Reshaping a minibinder against bleomycin resistance protein

The target is bleomycin resistance protein from Pseudomonadota. All structures and changes in binding described here are predictions, and none has been measured.

Target sequence: MSTTEQATATVESASFDSAIPILRMFDERKAREFYLDFLGFSVEFEHRFEADLPLYLGISRNGLHLHLSEHHGDACPGAAVFIPTRNIEQLRDELIGKQYGYARPDIVQQGWGKVLEVCDPFGNRIRFCES

Starting design: GISAEEFLRRLREPLRRSAEWLRLKYGIDPDTDEPLARALDRVKDLFDAGLGEEEFRRRTEREFERFRRRHLSDATMAREMPIVALRIHQRYSN

Here is the predicted structure of the unmutated complex.
Amino acid sequence: MSTTEQATATVESASFDSAIPILRMFDERKAREFYLDFLGFSVEFEHRFEADLPLYLGISRNGLHLHLSEHHGDACPGAAVFIPTRNIEQLRDELIGKQYGYARPDIVQQGWGKVLEVCDPFGNRIRFCES
Amino acid sequence: GISAEEFLRRLREPLRRSAEWLRLKYGIDPDTDEPLARALDRVKDLFDAGLGEEEFRRRTEREFERFRRRHLSDATMAREMPIVALRIHQRYSN
């Protein structure tokens, strides 16, 4: 019996959690109105070195995480995010009840599921979908 | 004026407020990262040297760019922290 045998360590494969989209924003007030007041996200953290420098927000709701960035280079405007969703009719009713002023959200039936798409003030499209 | 130590405290404060962002973006803890601490100490020494505004700006920008080249993946902090340092200099330097 060898007393000097070195055990071979098992190399652990990479694992991943959910992606966190980074979306481009250009205005703090409009971003807070849309994402916090309308979509019901909460702020988890924020970054800004000085009051007039670019803002970066980490926001979340019920396990969904997004980052919003005013920093050049973090994201391009006009992104689309596809978000698998449960209870999408309840989401639609919540958003209609808040009477956000630009468009009335509605569910559109597609071949792959029910789609509720909202567009933020910066051209990002947030596409909720329940299969 | 303010002391060099008070300058350093003011320079560190926005980094501490942004600690989670620094960790996510760069893997840095602003209280324990030694390369960052050395860069901040060099900028503190520039403040203590009593430089005029333009020379302070140029040398501070060089210190943060030196730090960025060796330790960071992008330019955001190196672009913004010299602005913070310069504003402290403008407000409190004689």

The 94-residue binder lays helices 1 and 4 against target strands and loops. Its Pro14, Leu15, Ser18, Trp21, Met77, Glu80 and Met81 surround target Phe49, while its Glu20 and Leu24 rest on target Phe45. Binder Lys25 forms a salt bridge with target Asp74, and binder Arg87 pairs with target Glu50 and Asp52.

Each step places replacements in the template, the best design so far, and is judged against it. Replacements always refer to binder residues.

1. Glu20Val/Trp21Tyr alters helix 1, where Glu20 rests on target Phe45 and Trp21 spans target His47, Phe49, Tyr56 and His71. My guess from the prediction is that binding is about unchanged, so the template stays. Val20 still meets Phe45, but the smaller Tyr21 reaches only His47 and Tyr56. A gain at one position could be masking a loss at the other.

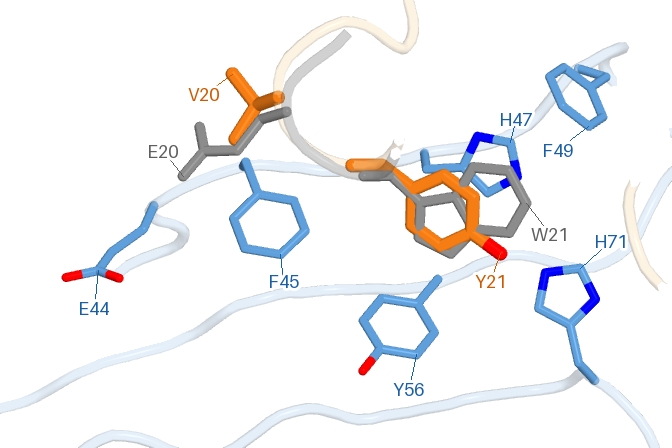
Glu20Val/Trp21Tyr near target Phe45, His47, Phe49, Tyr56 and His71, with old side chains gray, new ones orange and target residues blue. These views use one predicted model apiece and draw its polar contacts as dashes; the description keeps to bonds found in a majority of the models.

2. Arg17Tyr/Leu24Gln/Arg79Lys changes an arginine hydrogen-bonded to the target Phe49 backbone, a leucine on target Phe45 and an arginine grazing target His72. Predicted binding seems far weaker, and the variant is dropped. It has no reliable placement on the target. Losing the hydrogen bond or making a greasy contact polar could each contribute.

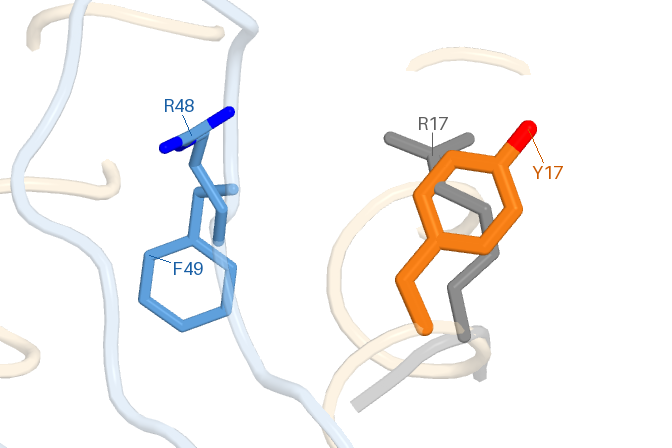
Arg17Tyr, overlaid on the template's pose, beside target Arg48 and Phe49.

3. Thr76Tyr/Met77Leu changes neighbors in helix 4 that touch target His71 and Phe49, respectively. The variant looks like a worse binder in the model and is set aside. Its position is uncertain, so contacts cannot explain the loss.

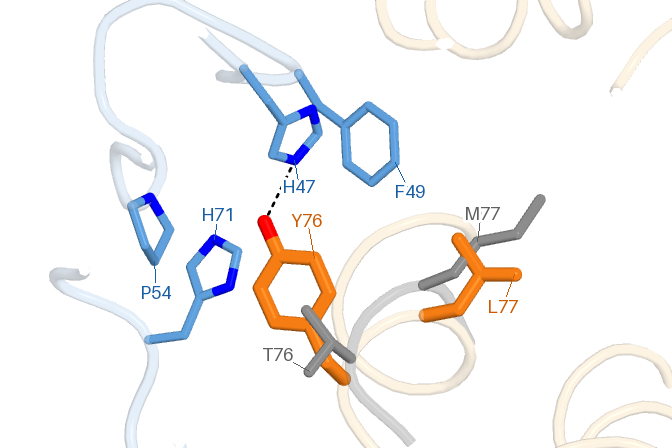
Thr76Tyr/Met77Leu near target His47, Phe49 and His71.

4. Asp41Glu/Thr76Tyr/Arg79Glu involves Asp41 in helix 2, which has no lasting target contact, Thr76 on target His71, and Arg79 brushing target His72. I expect this to weaken binding, so the template stands. Tyr76 lies against target His47, His71 and Asp74 and hydrogen-bonds to the last, while neither new glutamate engages. Binder Trp21 loses His71, suggesting that the two large rings compete for room.

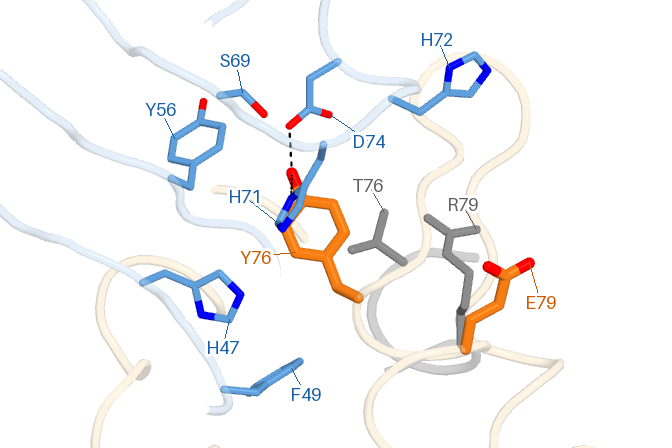
Thr76Tyr and Arg79Glu near target His47, His71, His72 and Asp74.

5. Met77Leu alone replaces a methionine lying against target Phe49. Computed binding seems about level with the template, which is retained. Leucine supplies a similar hydrophobic contact. Elsewhere, binder Val84 gains contact with Phe49 while binder Arg17 loses its hydrogen bond, changes that may offset each other.

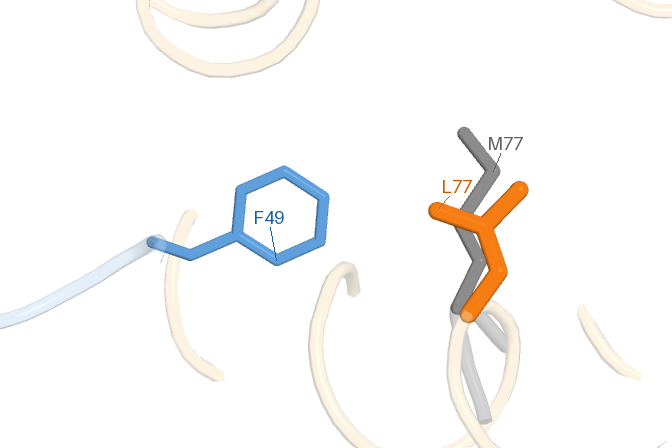
Met77Leu beside target Phe49.

6. Trp21Tyr/Thr76Tyr replaces two residues that share target His71, with Trp21 also covering His47, Phe49 and Tyr56. The variant looks like a worse binder by prediction and is not kept. Tyr21 trades Phe49 for Phe45, while Tyr76 touches target His71 and His72 and hydrogen-bonds to the backbone of His72 and Gly73. These plausible contacts do not account for the decline.

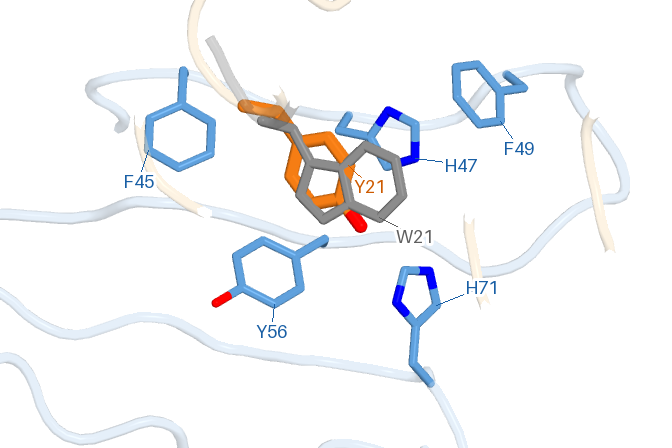
Trp21Tyr among target Phe45, His47, Phe49, Tyr56 and His71.

7. Glu20Val alone changes the glutamate resting on target Phe45. My reading of the prediction is that it strengthens binding, and this becomes the template. Valine keeps the same partner, and a small nonpolar side chain probably suits the aromatic ring better than a carboxylate that prefers water. The comparison also implies that Trp21Tyr cancelled this benefit in step 1.

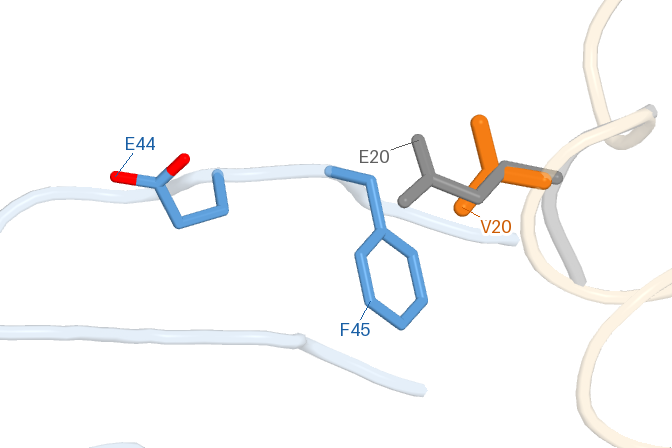
Glu20Val beside target Glu44 and Phe45.

8. Met77Leu again replaces the methionine on target Phe49, now with Val20 present. Predicted binding seems roughly level, so Met77 stays. Leucine only grazes the ring, suggesting that this template tolerates a looser contact here.

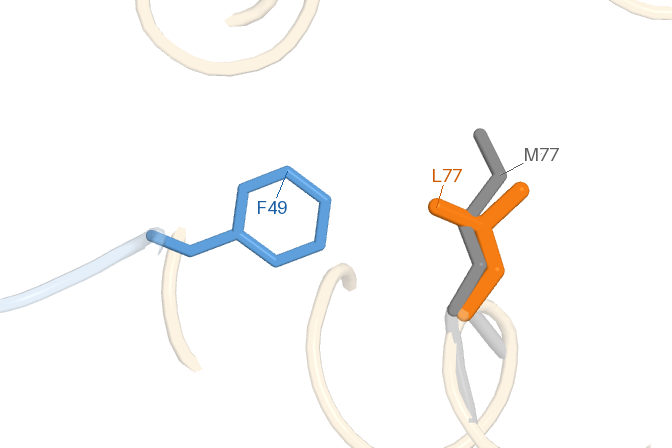
Met77Leu next to target Phe49.

9. Trp21Val/Glu80Leu/Val84Met alters both contacting helices. In this template Trp21 covers target His47, Phe49 and Tyr56, Glu80 touches Phe49 and hydrogen-bonds to target His71, and Val84 meets target Glu50. The variant looks like a far worse binder in the model and is discarded. No dependable arrangement emerges. Valine cannot fill an indole's space and leucine cannot make glutamate's hydrogen bond, though neither loss is isolated.

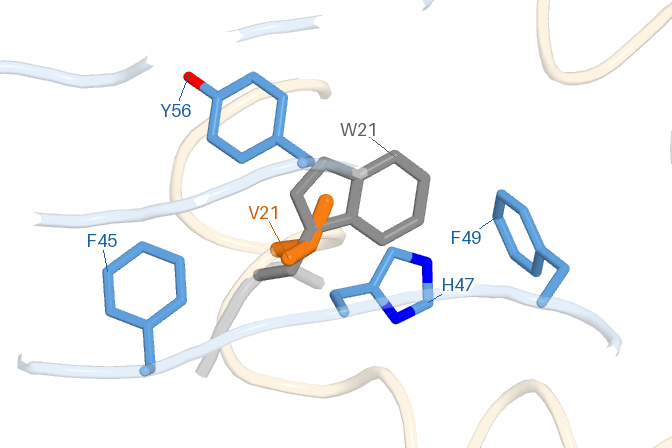
Trp21Val facing target Phe45, His47, Phe49 and Tyr56.

10. Pro14Asn/Ser18Glu/Glu80Arg changes Pro14 on target Phe49, along with Ser18 and Glu80, which hydrogen-bond to target His47 and His71, respectively. I expect binding to weaken sharply, and the template is unchanged. The model cannot settle where the variant sits. Longer, charged side chains may crowd the two histidines and disrupt their hydrogen bonds.

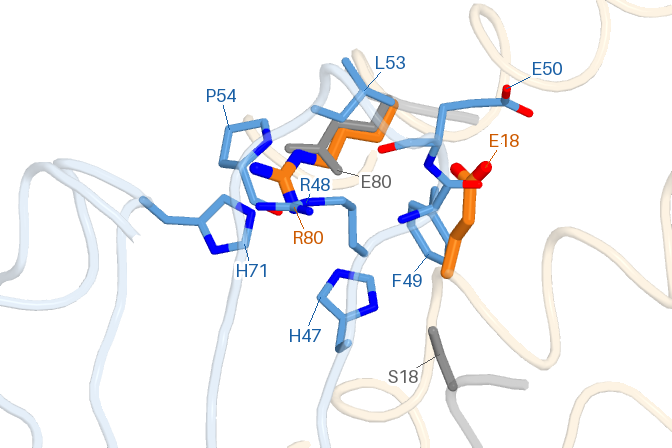
Ser18Glu and Glu80Arg, overlaid on the template's pose, near target His47, Phe49 and His71.

11. Trp21Tyr/Thr76Tyr returns, now alongside Val20, with Trp21 on target His47, Phe49 and Tyr56 and Thr76 on target His71. Predicted binding seems stronger, and both replacements are carried forward. Tyr21 touches target Phe45, His47 and Tyr56, while Tyr76 lies on His71 and hydrogen-bonds to the target backbone at Gly73 and Asp74. This variant differs from step 1 only by Tyr76, whose reach into that loop probably helps. It differs from step 6 only by Val20, so the pair's value appears to depend on its surroundings.

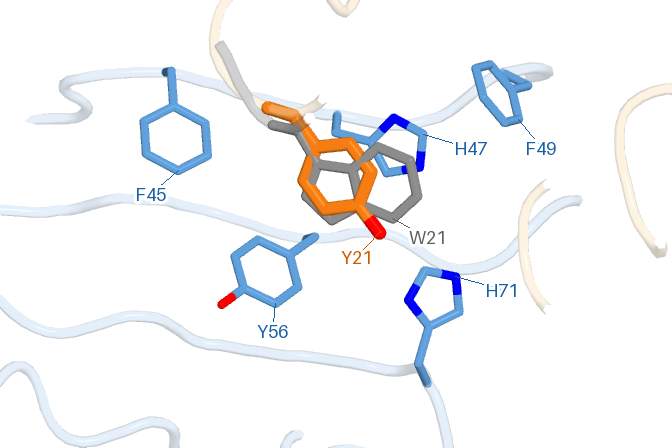
Trp21Tyr near target Phe45, His47, Phe49, Tyr56 and His71.

12. Ala39Leu/Ala75Gly/Arg79Glu changes two alanines, in helices 2 and 4, that make no lasting target contact, plus the arginine skimming target His72. The variant looks like a better binder by prediction and becomes the template. None of the new residues holds a steady contact, but binder Glu80 now also touches target Pro54. Helix 4 may sit a little differently, though no single replacement can be credited.

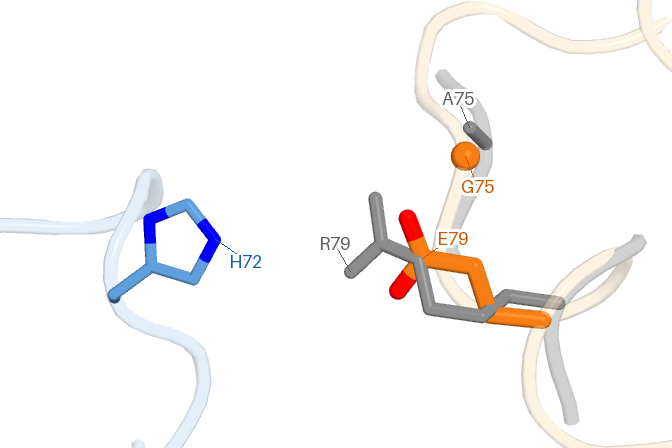
Ala75Gly and Arg79Glu near target His72.

13. Leu22Tyr/Tyr76Phe/Arg87Tyr changes a leucine grazing target Phe49, the tyrosine that lies on target His71 and bonds to the Gly73 backbone, and the arginine paired with target Glu50 and Asp52. My guess from the model is that binding weakens greatly, so the template stays. The complex has no trustworthy geometry. Removing both a hydroxyl and a positive charge plausibly costs polar anchors at either end of the helix 4 contact.

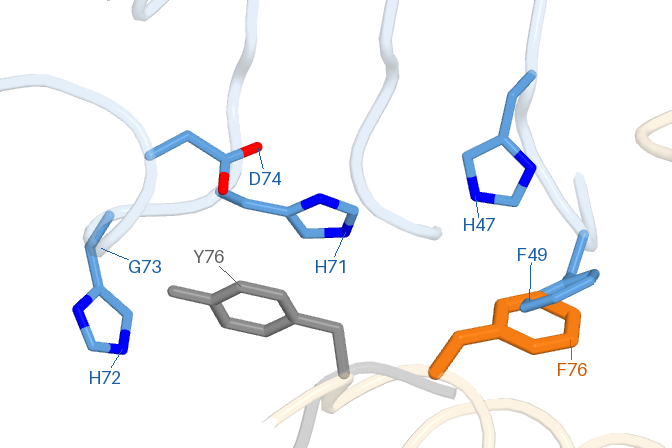
Tyr76Phe, overlaid on the template's pose, near target His71, Gly73 and Asp74.

14. Ser18Asn/Val20Glu/Tyr21Phe alters helix 1, where Ser18 hydrogen-bonds to target His47, Val20 meets Phe45, and Tyr21 lies against His47 and Tyr56. Computed binding seems far weaker, and the variant is dropped. Its placement is unresolved. Restoring Glu20 undoes an earlier predicted gain, and the other replacements may add to the cost.

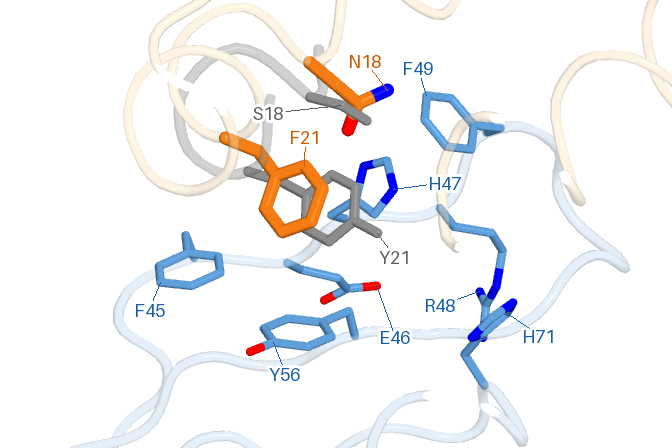
Ser18Asn and Tyr21Phe near target Phe45, His47 and Tyr56.

15. Ile83Gly removes a helix 4 side chain that lightly touches target Leu53. The variant looks like a worse binder in the model, so Ile83 remains. Gly83 only skims target Glu50. Binder Arg87 packs against Glu50 but loses its salt bridge to target Asp52, and binder Glu80 loses target Pro54. Glycine's flexibility and lack of bulk may unsettle the helix that positions these neighbors.

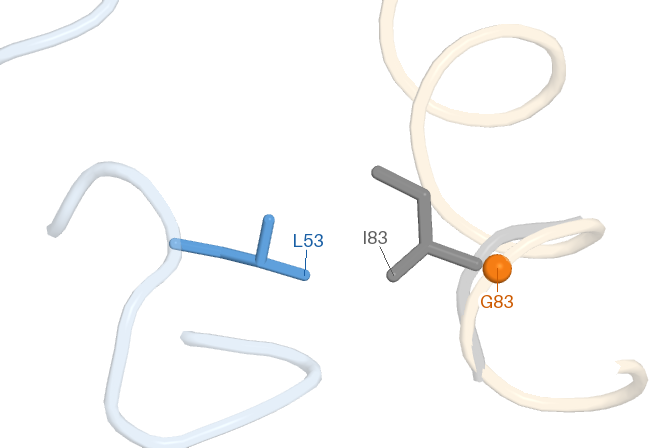
Ile83Gly beside target Leu53.

16. Tyr21Phe/Met77Leu changes the tyrosine on target His47 and Tyr56 and the methionine on target Phe49. I expect much weaker binding, and neither replacement is kept. Phe21 retains both partners, while Leu77 only brushes Phe49, so the contacts explain little. Met77Leu alone was about neutral earlier, which casts suspicion on the missing hydroxyl. However, Leu77 also fared poorly beside Tyr76 in step 3.

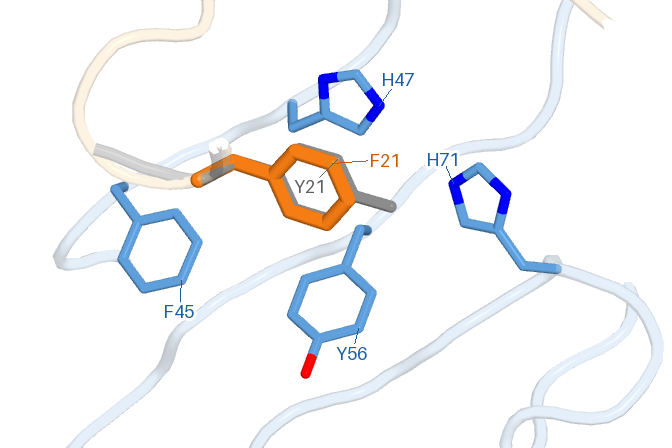
Tyr21Phe among target Phe45, His47, Tyr56 and His71.

17. Arg17Tyr/Ser18Arg/Val20Phe replaces the residues hydrogen-bonded to the target Phe49 backbone and to His47, plus the valine on target Phe45. Predicted binding seems far weaker, and the template stands. No convincing complex results. Bulky groups at Ser18 and Val20 may crowd the target strand while both hydrogen bonds are put at risk.

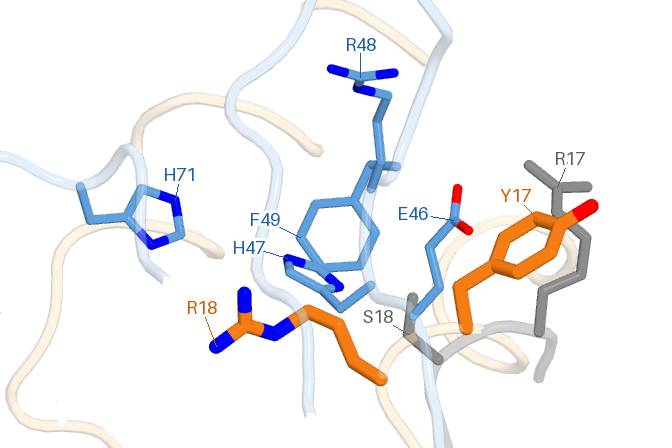
Arg17Tyr and Ser18Arg, overlaid on the template's pose, near target His47, Arg48 and Phe49.

The best design is the template from step 12, carrying Glu20Val/Trp21Tyr/Ala39Leu/Ala75Gly/Thr76Tyr/Arg79Glu. It is predicted to bind far better than the starting design, and its interface is modelled with confidence.

Final design: GISAEEFLRRLREPLRRSAVYLRLKYGIDPDTDEPLARLLDRVKDLFDAGLGEEEFRRRTEREFERFRRRHLSDGYMAEEMPIVALRIHQRYSN

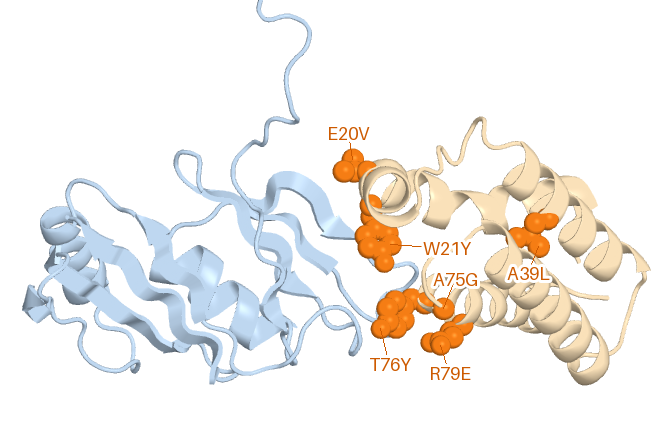
The final complex, with the target pale blue, the binder pale orange and side chains that differ from the start as orange spheres.

For this target, the predictions favor nonpolar cover over two phenylalanines: binder Val20 and Leu24 on target Phe45, and binder Pro14, Leu15, Met77 and Met81 around target Phe49. They favor an aromatic ring at binder position 21 against target His47 and Tyr56. With Val20 present, tyrosine there works best alongside Tyr76, which lies on target His71 and reaches the Gly73 backbone.

The favored design also keeps its polar anchors. Binder Arg17 bonds to the target Phe49 backbone, small Ser18 to His47, and Glu80 to His71, while binder Lys25 and Arg87 offer positive charge to target Asp74, Glu50 and Asp52.

The predictions argue against glutamate at binder position 20 and glycine at 83. More tentatively, since the evidence comes from combined replacements, they discourage enlarging Ser18, shrinking position 21 to valine, stripping either tyrosine's hydroxyl, or giving up the polar anchors.